# Editing a minibinder against a Silicimonas algicola acyltransferase

The target is an acyltransferase from Silicimonas algicola, or possibly one domain of it: MLRSYGAKIGRSVQTYGHFFRGVPHGLELGDGVRIMKGALLSVDNIASSLTIGRDCYINRNTTIDCHVGIHVGERVAIGPNVYIGDFDHGPMAGSGRSMYGRKGEVIIEEDVWIGANATILRGVTIGVGATVGAGSVVTKNVDAGDMVAGNPARRIHDS

The starting design is a 65-residue minibinder: DDPNTLIDIIIPARNEEDRREAAEAARFLRENLPPDVTVEVFLGPAKEPGEGEPEPVYVVRATQN

The predicted pose of the binder on its target:
């Protein structure tokens, strides 16, 4: 019933530097995950769950800041300097009394590619095989197979 | 390499601060993985993709028996 161990780590995982901070109980890394120098995976509390599927690549200086749940599928490629977060700090509604930071699970399905310097915000689902252009700020769901870019990110057409 | 390897944490081996980082990484793995997992720290040559010549690194390796 009670757990006596922390993180769940598959086989052949490789990281360049220490990659983790917070509560290891909520961390799961699939087989073959690669985490480049400066990347940081953070799990804020015992109820939070951060899962990274097999064969994902997390490039340099990317931050994944999990306060509720962030679930990355298999074979996802995440570029350098990306931010992925499932929690909103400040009073987006303008309330000075906000002890209720907005939360929203983030789901990144398999075979997604996220370009350098992108930001993925709370509550977003990025569908299978989608591409997020470099420097984009994703505030809404991205349909499977779509390519989006910009701030805020919008669907774009590719020849 | 070894089919029983769970994770390698690769840290530069340039100075004492790096050695302490390797020790901390090893402690993290020992504290948060099952007791049948063996954690070793050893020196090896390695480079990050795109880095010039290979440099000495500490490899913090966890294996499951």
């Amino acid at each position: 019933m009670l757990r006596s161990y922390g993180a769940k780590i598959g086989r052949s995982v490789q990281t360049y530097g220490h990659f983790f901070r917070g509560v290891p109980h909520g961390l799961e890394l699939g087989d073959g995950v690669r985490i480049m120098k400066g990347a940081l995976l953070s799990v804020d509390n015992i109820a939070s769950s951060l899962t990274i599927g097999r064969d994902c690549y997390i490039n340099r200086n990317t931050t994944i800041d999990c306060h509720v749940g962030i679930h990355v599928g298999e074979r996802v490629a995440i570029g350098p300097n990306v931010y992925i977060g499932d929690f909103d700090h400040g009073p987006m509604a303008g309330s000075g009394r906000s002890m209720y930071g907005r939360k929203g699970e983030v789901i990144i399905e398999e075979d997604v590619w996220i370009g350098a310097n992108a930001t993925i915000l709370r509550g977003v689902t990025i569908g299978v095989g989608a591409t997020v252009g470099a420097g984009s700020v994703v505030t809404k769901n991205v349909d499977a197979g779509d390519m989006v870019a910009g701030n805020p990110a919008r669907r774009i057409h590719d020849s | 390499d070894d089919p029983n390897t769970l994770i390698d944490i690769i840290i530069p081996a340039r100075n004492e601060e790096d050695r302490r980082e390797a020790a901390e990484a090893a402690r993290f793995l020992r504290e948060n993985l099952p007791p049948d997992v063996t954690v070793e720290v050893f020196l090896g040559p390695a480079k990050e993709p795109g880095e010039g010549e290979p440099e000495p690194v500490y490899v913090v390796r966890a294996t499951q028996n």

Every structure and binding outcome here comes from prediction, and none has been measured.

1. The first candidate makes two edits to the binder, I9->L and E48->D. Binder I9, on the first strand, rests against target G17, and E48, in a loop, lies against target Y16. The candidate comes out far behind in the prediction, so the starting design remains the incumbent. No reliable bound structure emerges. Leucine lacks the beta branching that suits a strand, and aspartate has less reach than glutamate, so either edit could be responsible.

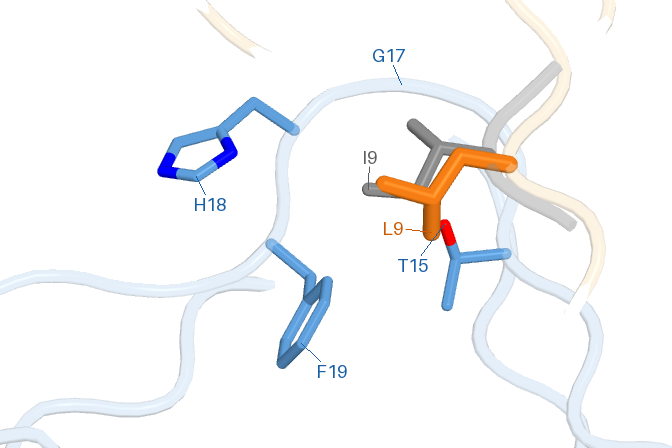
I9->L is overlaid on the earlier pose beside target T15, G17, H18 and F19, with the old side chain gray, the new one orange and target residues blue. Only one of the repeated predictions is pictured each time, with dashes for its possible hydrogen bonds; some don't hold up in repeat predictions, and the text doesn't count them.

2. Next come I7->L and I10->F. Binder I7 nestles among target I9, V13, T15 and F19, while binder I10 touches target Q14 and Y16 and pairs its backbone with T15 and G17. Predicted affinity is far lower. The binder cannot be placed with confidence. Leucine may fit the largely hydrophobic patch less well than isoleucine, though the two edits are not separated here.

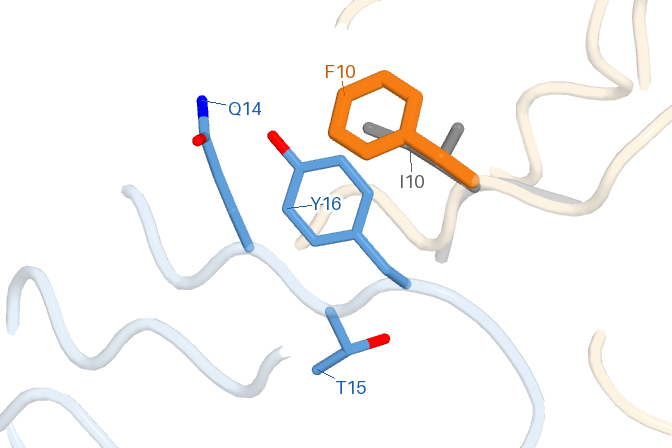
I10->F is shown with target Q14, T15 and Y16.

3. This candidate combines I9->T with E21->D. Binder I9 contacts target G17, and E21, on the helix, only grazes target G17 and H18. The prediction is about level, and neither edit is kept. Threonine still meets G17 and adds a hydrogen bond to target T15, while D21 makes no lasting contact. A beta-branched shape may matter more than hydrophobicity at binder position 9.

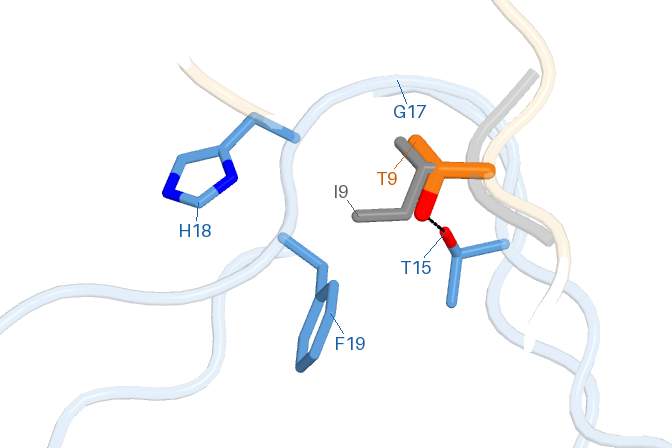
I9->T is shown with target T15, G17, H18 and F19.

4. Here P3->Q accompanies I9->L. Binder P3 makes a backbone hydrogen bond to target R11, and binder I9 sits against target G17. The pair comes out far behind in the prediction, with no dependable binding mode. Both candidates containing I9->L have now fared alike, which casts suspicion on leucine without isolating it.

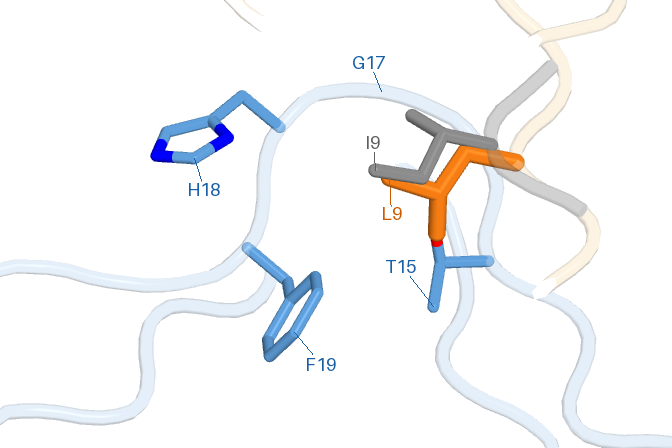
I9->L is overlaid on the earlier pose, near target T15, G17, H18 and F19.

5. The single edit I7->S replaces the side chain lying among target I9, V13, T15 and F19. Predicted affinity is far lower, and no convincing complex forms. This time the loss belongs to one position. Small, polar serine probably cannot cover the nonpolar surface that isoleucine buries.

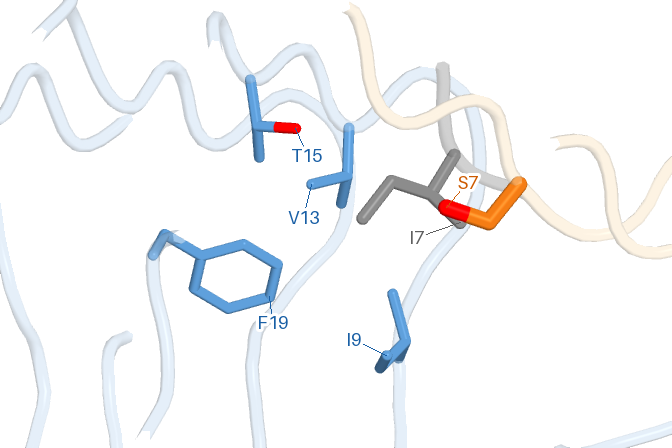
I7->S is shown among target I9, V13, T15 and F19.

6. The edit A25->N changes a binder helix residue that has no stable contact with the target. It comes out ahead in the prediction and becomes the incumbent. N25 lies against target H18 and hydrogen-bonds to it, and binder N4 and L6 pick up contacts with target R11. The likely benefit is that asparagine reaches a polar ring that alanine can neither reach nor bond with.

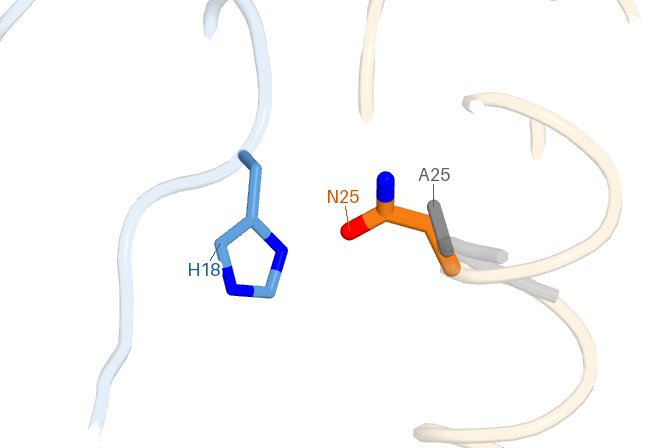
A25->N is shown beside target H18.

7. With N25 in place, the candidate adds I10->F and R27->E. Binder I10 touches target Q14 and Y16, while R27, on the helix, has no regular target partner. Predicted affinity is essentially unchanged, and the incumbent stays. F10 preserves the packing and backbone pairing, and binder I9 and I11 gain contacts along target T15 to G17. However, N25 loses its hydrogen bond to target H18, so gains and losses may cancel.

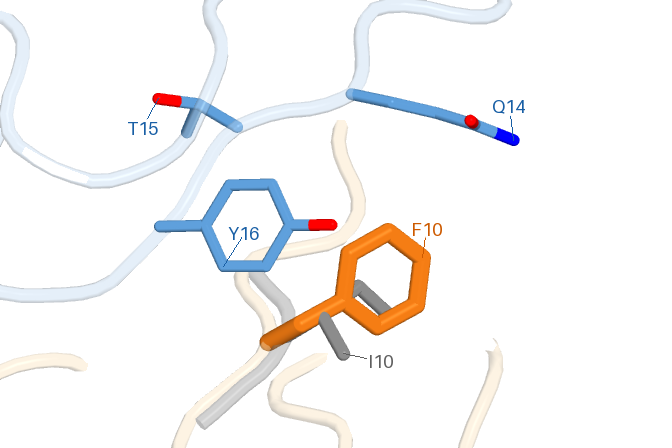
I10->F appears beside target Q14, T15 and Y16.

8. The edit N4->S shortens a binder loop residue whose backbone hydrogen-bonds to target R11. The candidate draws roughly level in the prediction and is not carried forward. S4 only brushes R11, which suggests that this bond contributes little.

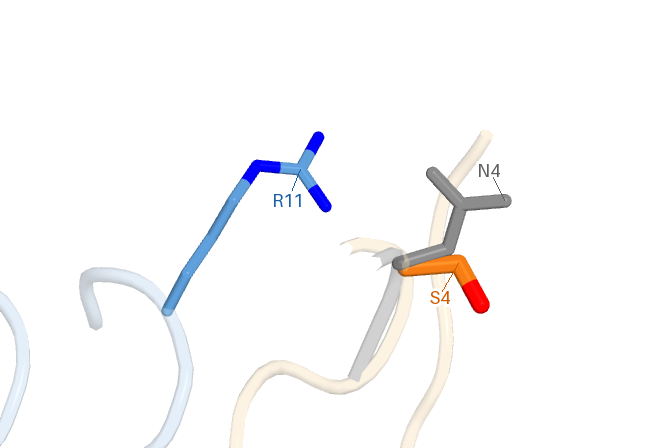
N4->S is shown beside target R11.

9. Now E21->L is paired with L33->M. In the incumbent, E21 hydrogen-bonds to the backbone of target H18, and loop residue L33 leans on target I9. Predicted affinity is much lower. L21 scarcely reaches H18, while M33 still contacts target I9. Leucine's inability to make that hydrogen bond could matter, as could methionine's greater flexibility.

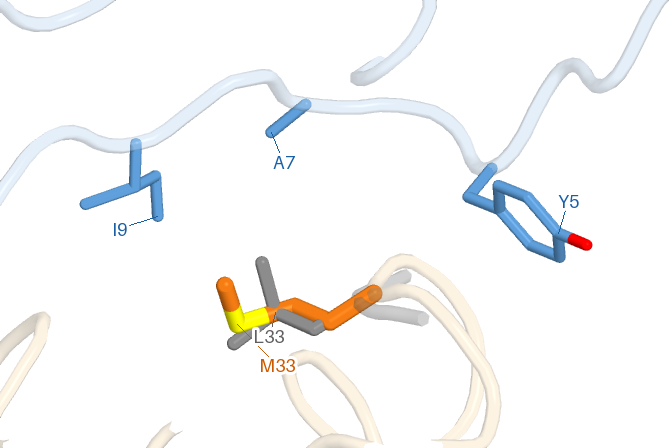
L33->M is shown with target Y5, A7 and I9.

10. Two helix edits follow, E21->M and L29->A. Binder E21 bonds to the backbone of target H18, and L29 makes glancing contact with target I9. The prediction puts this candidate far behind, without a trustworthy bound structure. Methionine gives up the polar group, and alanine may leave a gap in the packing that positions the helix.

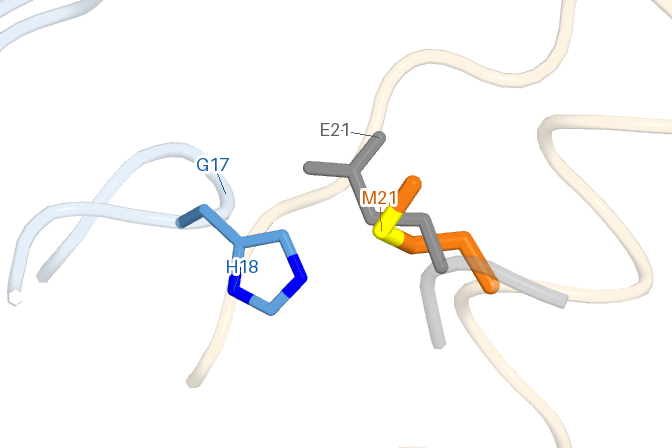
E21->M is shown near target G17 and H18.

11. This candidate carries L6->N and F28->H. Binder L6 touches target R11 and pairs its backbone with S12 and V13, while F28 projects from the helix onto target F19, F20 and P24. It comes out far behind in the prediction, and its placement is uncertain. Both edits make a hydrophobic residue polar. Histidine plausibly suits that nonpolar cluster poorly, but N6 may share the blame.

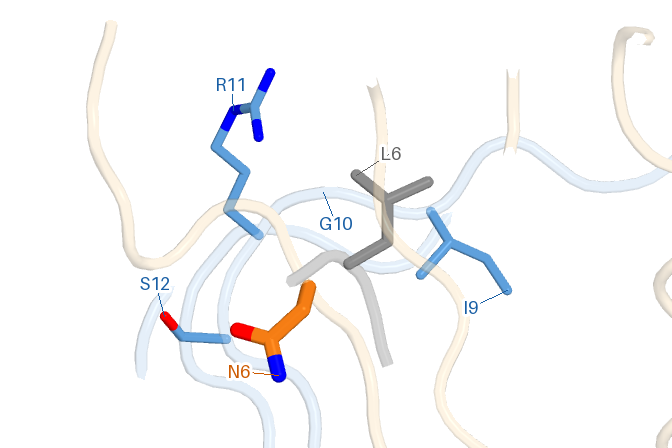
L6->N is overlaid on the earlier pose beside target I9, G10, R11 and S12.

12. The edits here are P3->S and I10->F. Binder P3 bonds through its backbone to target R11, and I10 lies against target Q14 and Y16. Predicted affinity is higher, and both edits join N25 in the incumbent. The new residues keep their predecessors' contacts. Elsewhere, binder I11 now meets target G17, and binder E48 touches target M36 and hydrogen-bonds to the backbone of K37. A subtle reseating may explain the gain, but I10->F brought no benefit alongside R27->E, so neither edit earns sole credit.

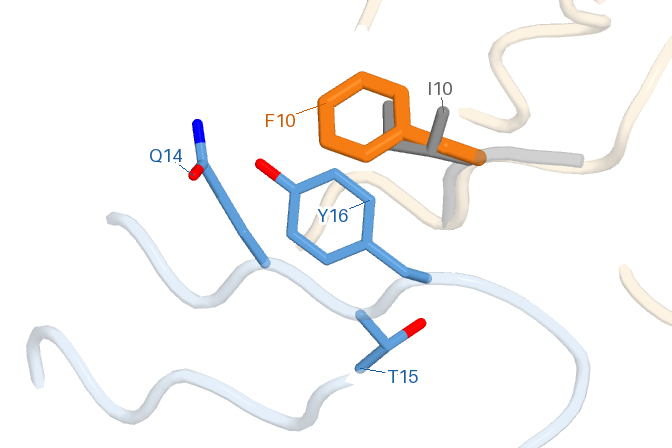
I10->F is drawn with target Q14, T15 and Y16.

13. Next are N4->Q and L6->N. In this incumbent both binder residues act through their backbones, N4 with target R11 and L6 with target S12 and V13. The candidate comes out behind in the prediction. Those bonds all persist, and N6 even adds hydrogen bonds to the backbone of target I9 and G10. The contacts do not explain the loss, though asparagine's weak preference for strands might.

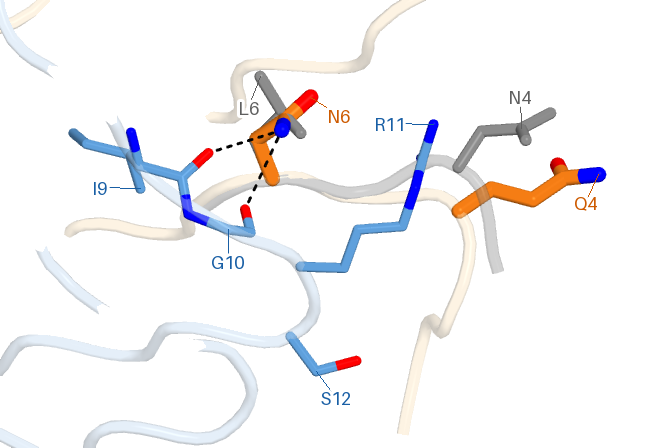
L6->N and N4->Q are shown with target I9, G10, R11 and S12.

14. Two binder loops change with T5->Y and P35->R. T5 pairs its backbone with target S12, and P35 rests on target Y5. Predicted affinity is lower. The new tyrosine keeps the pairing, touches target S12 and Q14, and hydrogen-bonds to Q14. But R35 lets go of the target, and binder P49 leaves target Y16. Losing two proline contacts with aromatic residues may outweigh what tyrosine adds.

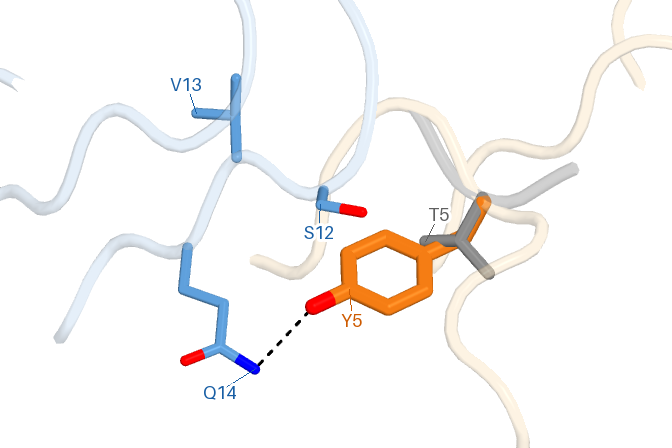
T5->Y is shown with target S12, V13 and Q14.

15. This candidate joins N25->Y with L33->M. Binder N25 touches and hydrogen-bonds to target H18, and L33 contacts target I9. It falls far behind in the prediction, leaving no credible interface to inspect. Tyrosine may be too bulky beside H18, although L33->M now features in two large losses and could contribute to both.

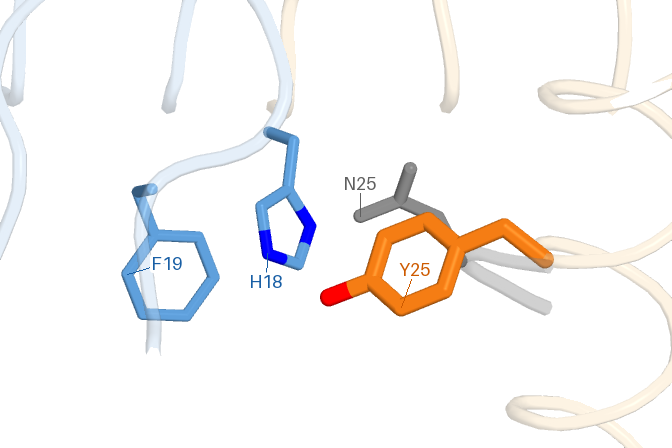
N25->Y is overlaid on the earlier pose beside target H18 and F19.

16. The edits E21->H and E51->Q remove two negative charges from the binder. E21 just skims target H18, and loop residue E51 forms a salt bridge with target R60. The result is lower predicted affinity. Q51 holds R60 by a hydrogen bond alone, H21 has no persistent contact, and binder I7 loses touch with target T15. Weaker attraction to the arginine is a plausible cause, but position 21 may matter too.

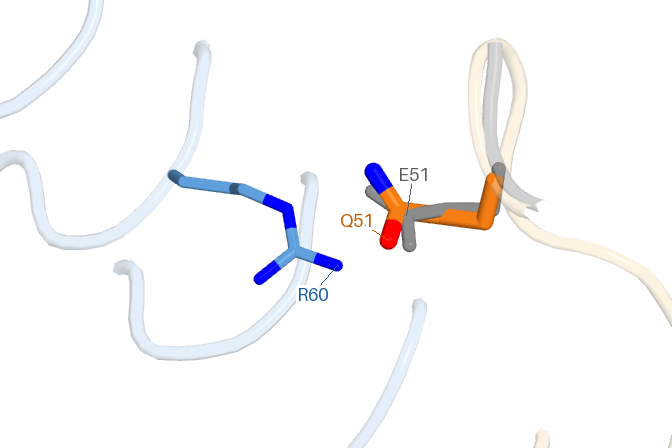
E51->Q is shown beside target R60.

17. Both L6->Q and F10->N fall on the binder's first strand. L6 pairs with target S12 and V13, while F10 pairs with target T15 and G17 and lays its ring against Q14 and Y16. The candidate comes out far behind in the prediction, with no well-defined docking. Polar replacements probably sacrifice packing and may destabilize the strand itself.

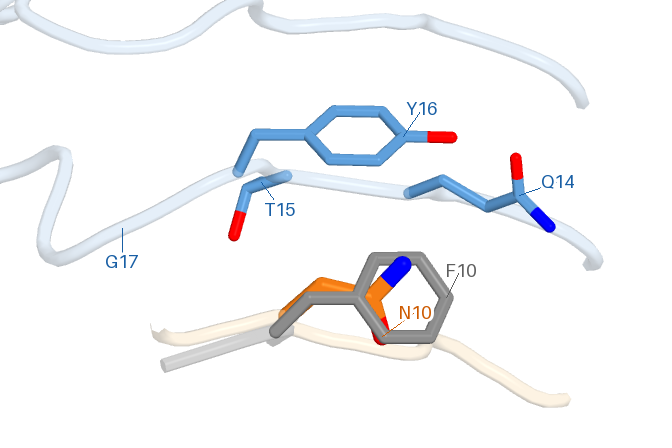
F10->N is overlaid on the earlier pose with target Q14, T15, Y16 and G17.

18. Here F10->L comes with P35->G. Binder F10 lies against target Q14 and Y16, and P35 against target Y5. Predicted affinity is far lower. L10 retains the packing partners and backbone bonds, but G35 disengages. Binder N25 also loses target H18, and E48 loses target Y16, despite new contacts from binder N4, I9 and E21. A looser glycine loop, a smaller side chain at position 10, or both may shift the binder.

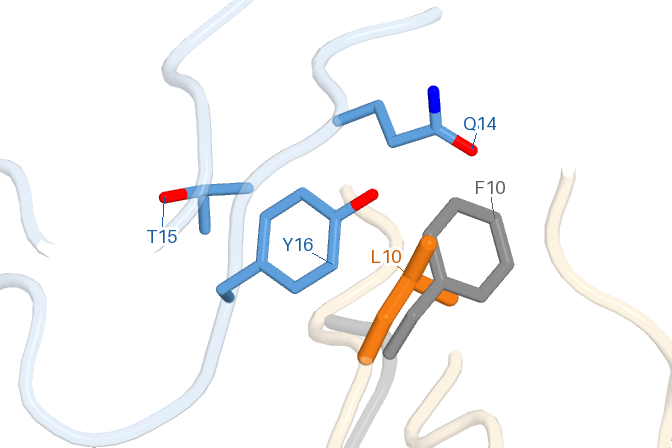
F10->L is shown with target Q14, T15 and Y16.

19. The edits D1->S and P45->R alter the binder's N-terminus and second strand, where neither old residue has a steady target contact. The candidate comes out ahead in the prediction, and both edits are kept. Neither new residue engages the target, and binder E48 loses its bond to the backbone of target K37, so the contacts do not explain the gain. Removing proline from a strand may help the binder's own fold.

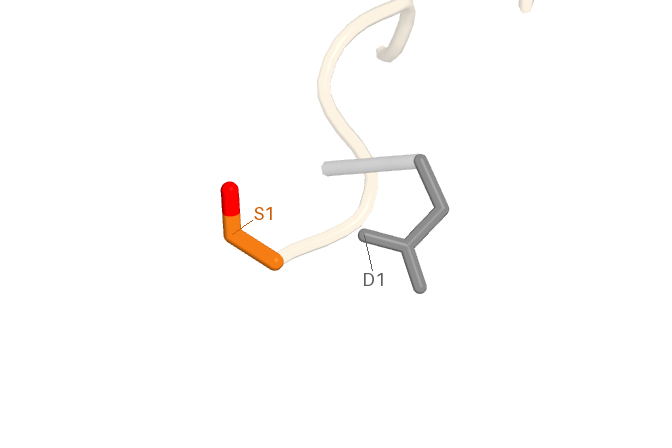
D1->S is shown with the old binder overlaid on the new pose and no target residue near enough to draw.

The best design carries D1->S, P3->S, I10->F, A25->N and P45->R. It comes out far ahead of the start in the prediction, with a confidently modelled interface: SDSNTLIDIFIPARNEEDRREAAENARFLRENLPPDVTVEVFLGRAKEPGEGEPEPVYVVRATQN

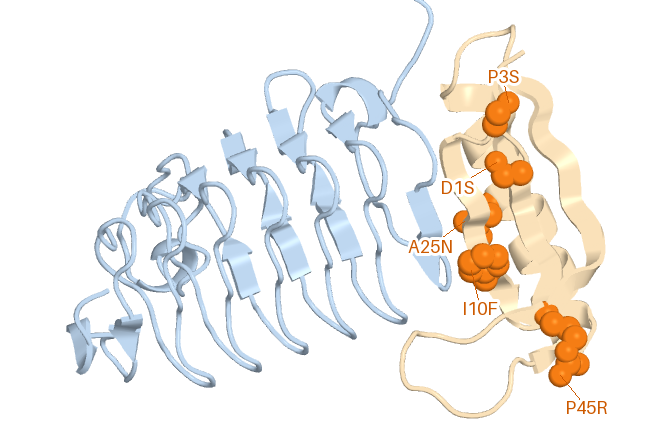
The final complex has the target in pale blue and the binder in pale orange, with side chains that differ from the start as orange spheres.

Against this target, the predictions favor a binder whose residues 5 to 10 pair backbone to backbone along target S12 to G17. They favor isoleucine at binder position 7, against target I9, V13 and F19, and a beta-branched residue at position 9. Position 10 suits a large hydrophobic side chain over target Q14 and Y16, with phenylalanine in the best design, and leucine is worth retaining at position 6.

Around that strand, the clearest predicted gain is binder N25, a compact hydrogen-bonding partner for target H18. The favored binder also keeps F28 on target F20 and P24, N32 paired with target G6 and A7, L33 on target I9, and P34 and P35 on target Y5. Its acidic E48 and E51 form salt bridges with target R60.

The predictions argue most directly against serine at binder position 7. On the weaker evidence of paired edits, they also disfavor leucine at 9, polar residues at 6, methionine at 33, and giving up P35 or the acidic side chains at 21 and 51. Extra hydrogen bonds alone do not ensure higher predicted affinity, so the existing packing is worth protecting when adding them.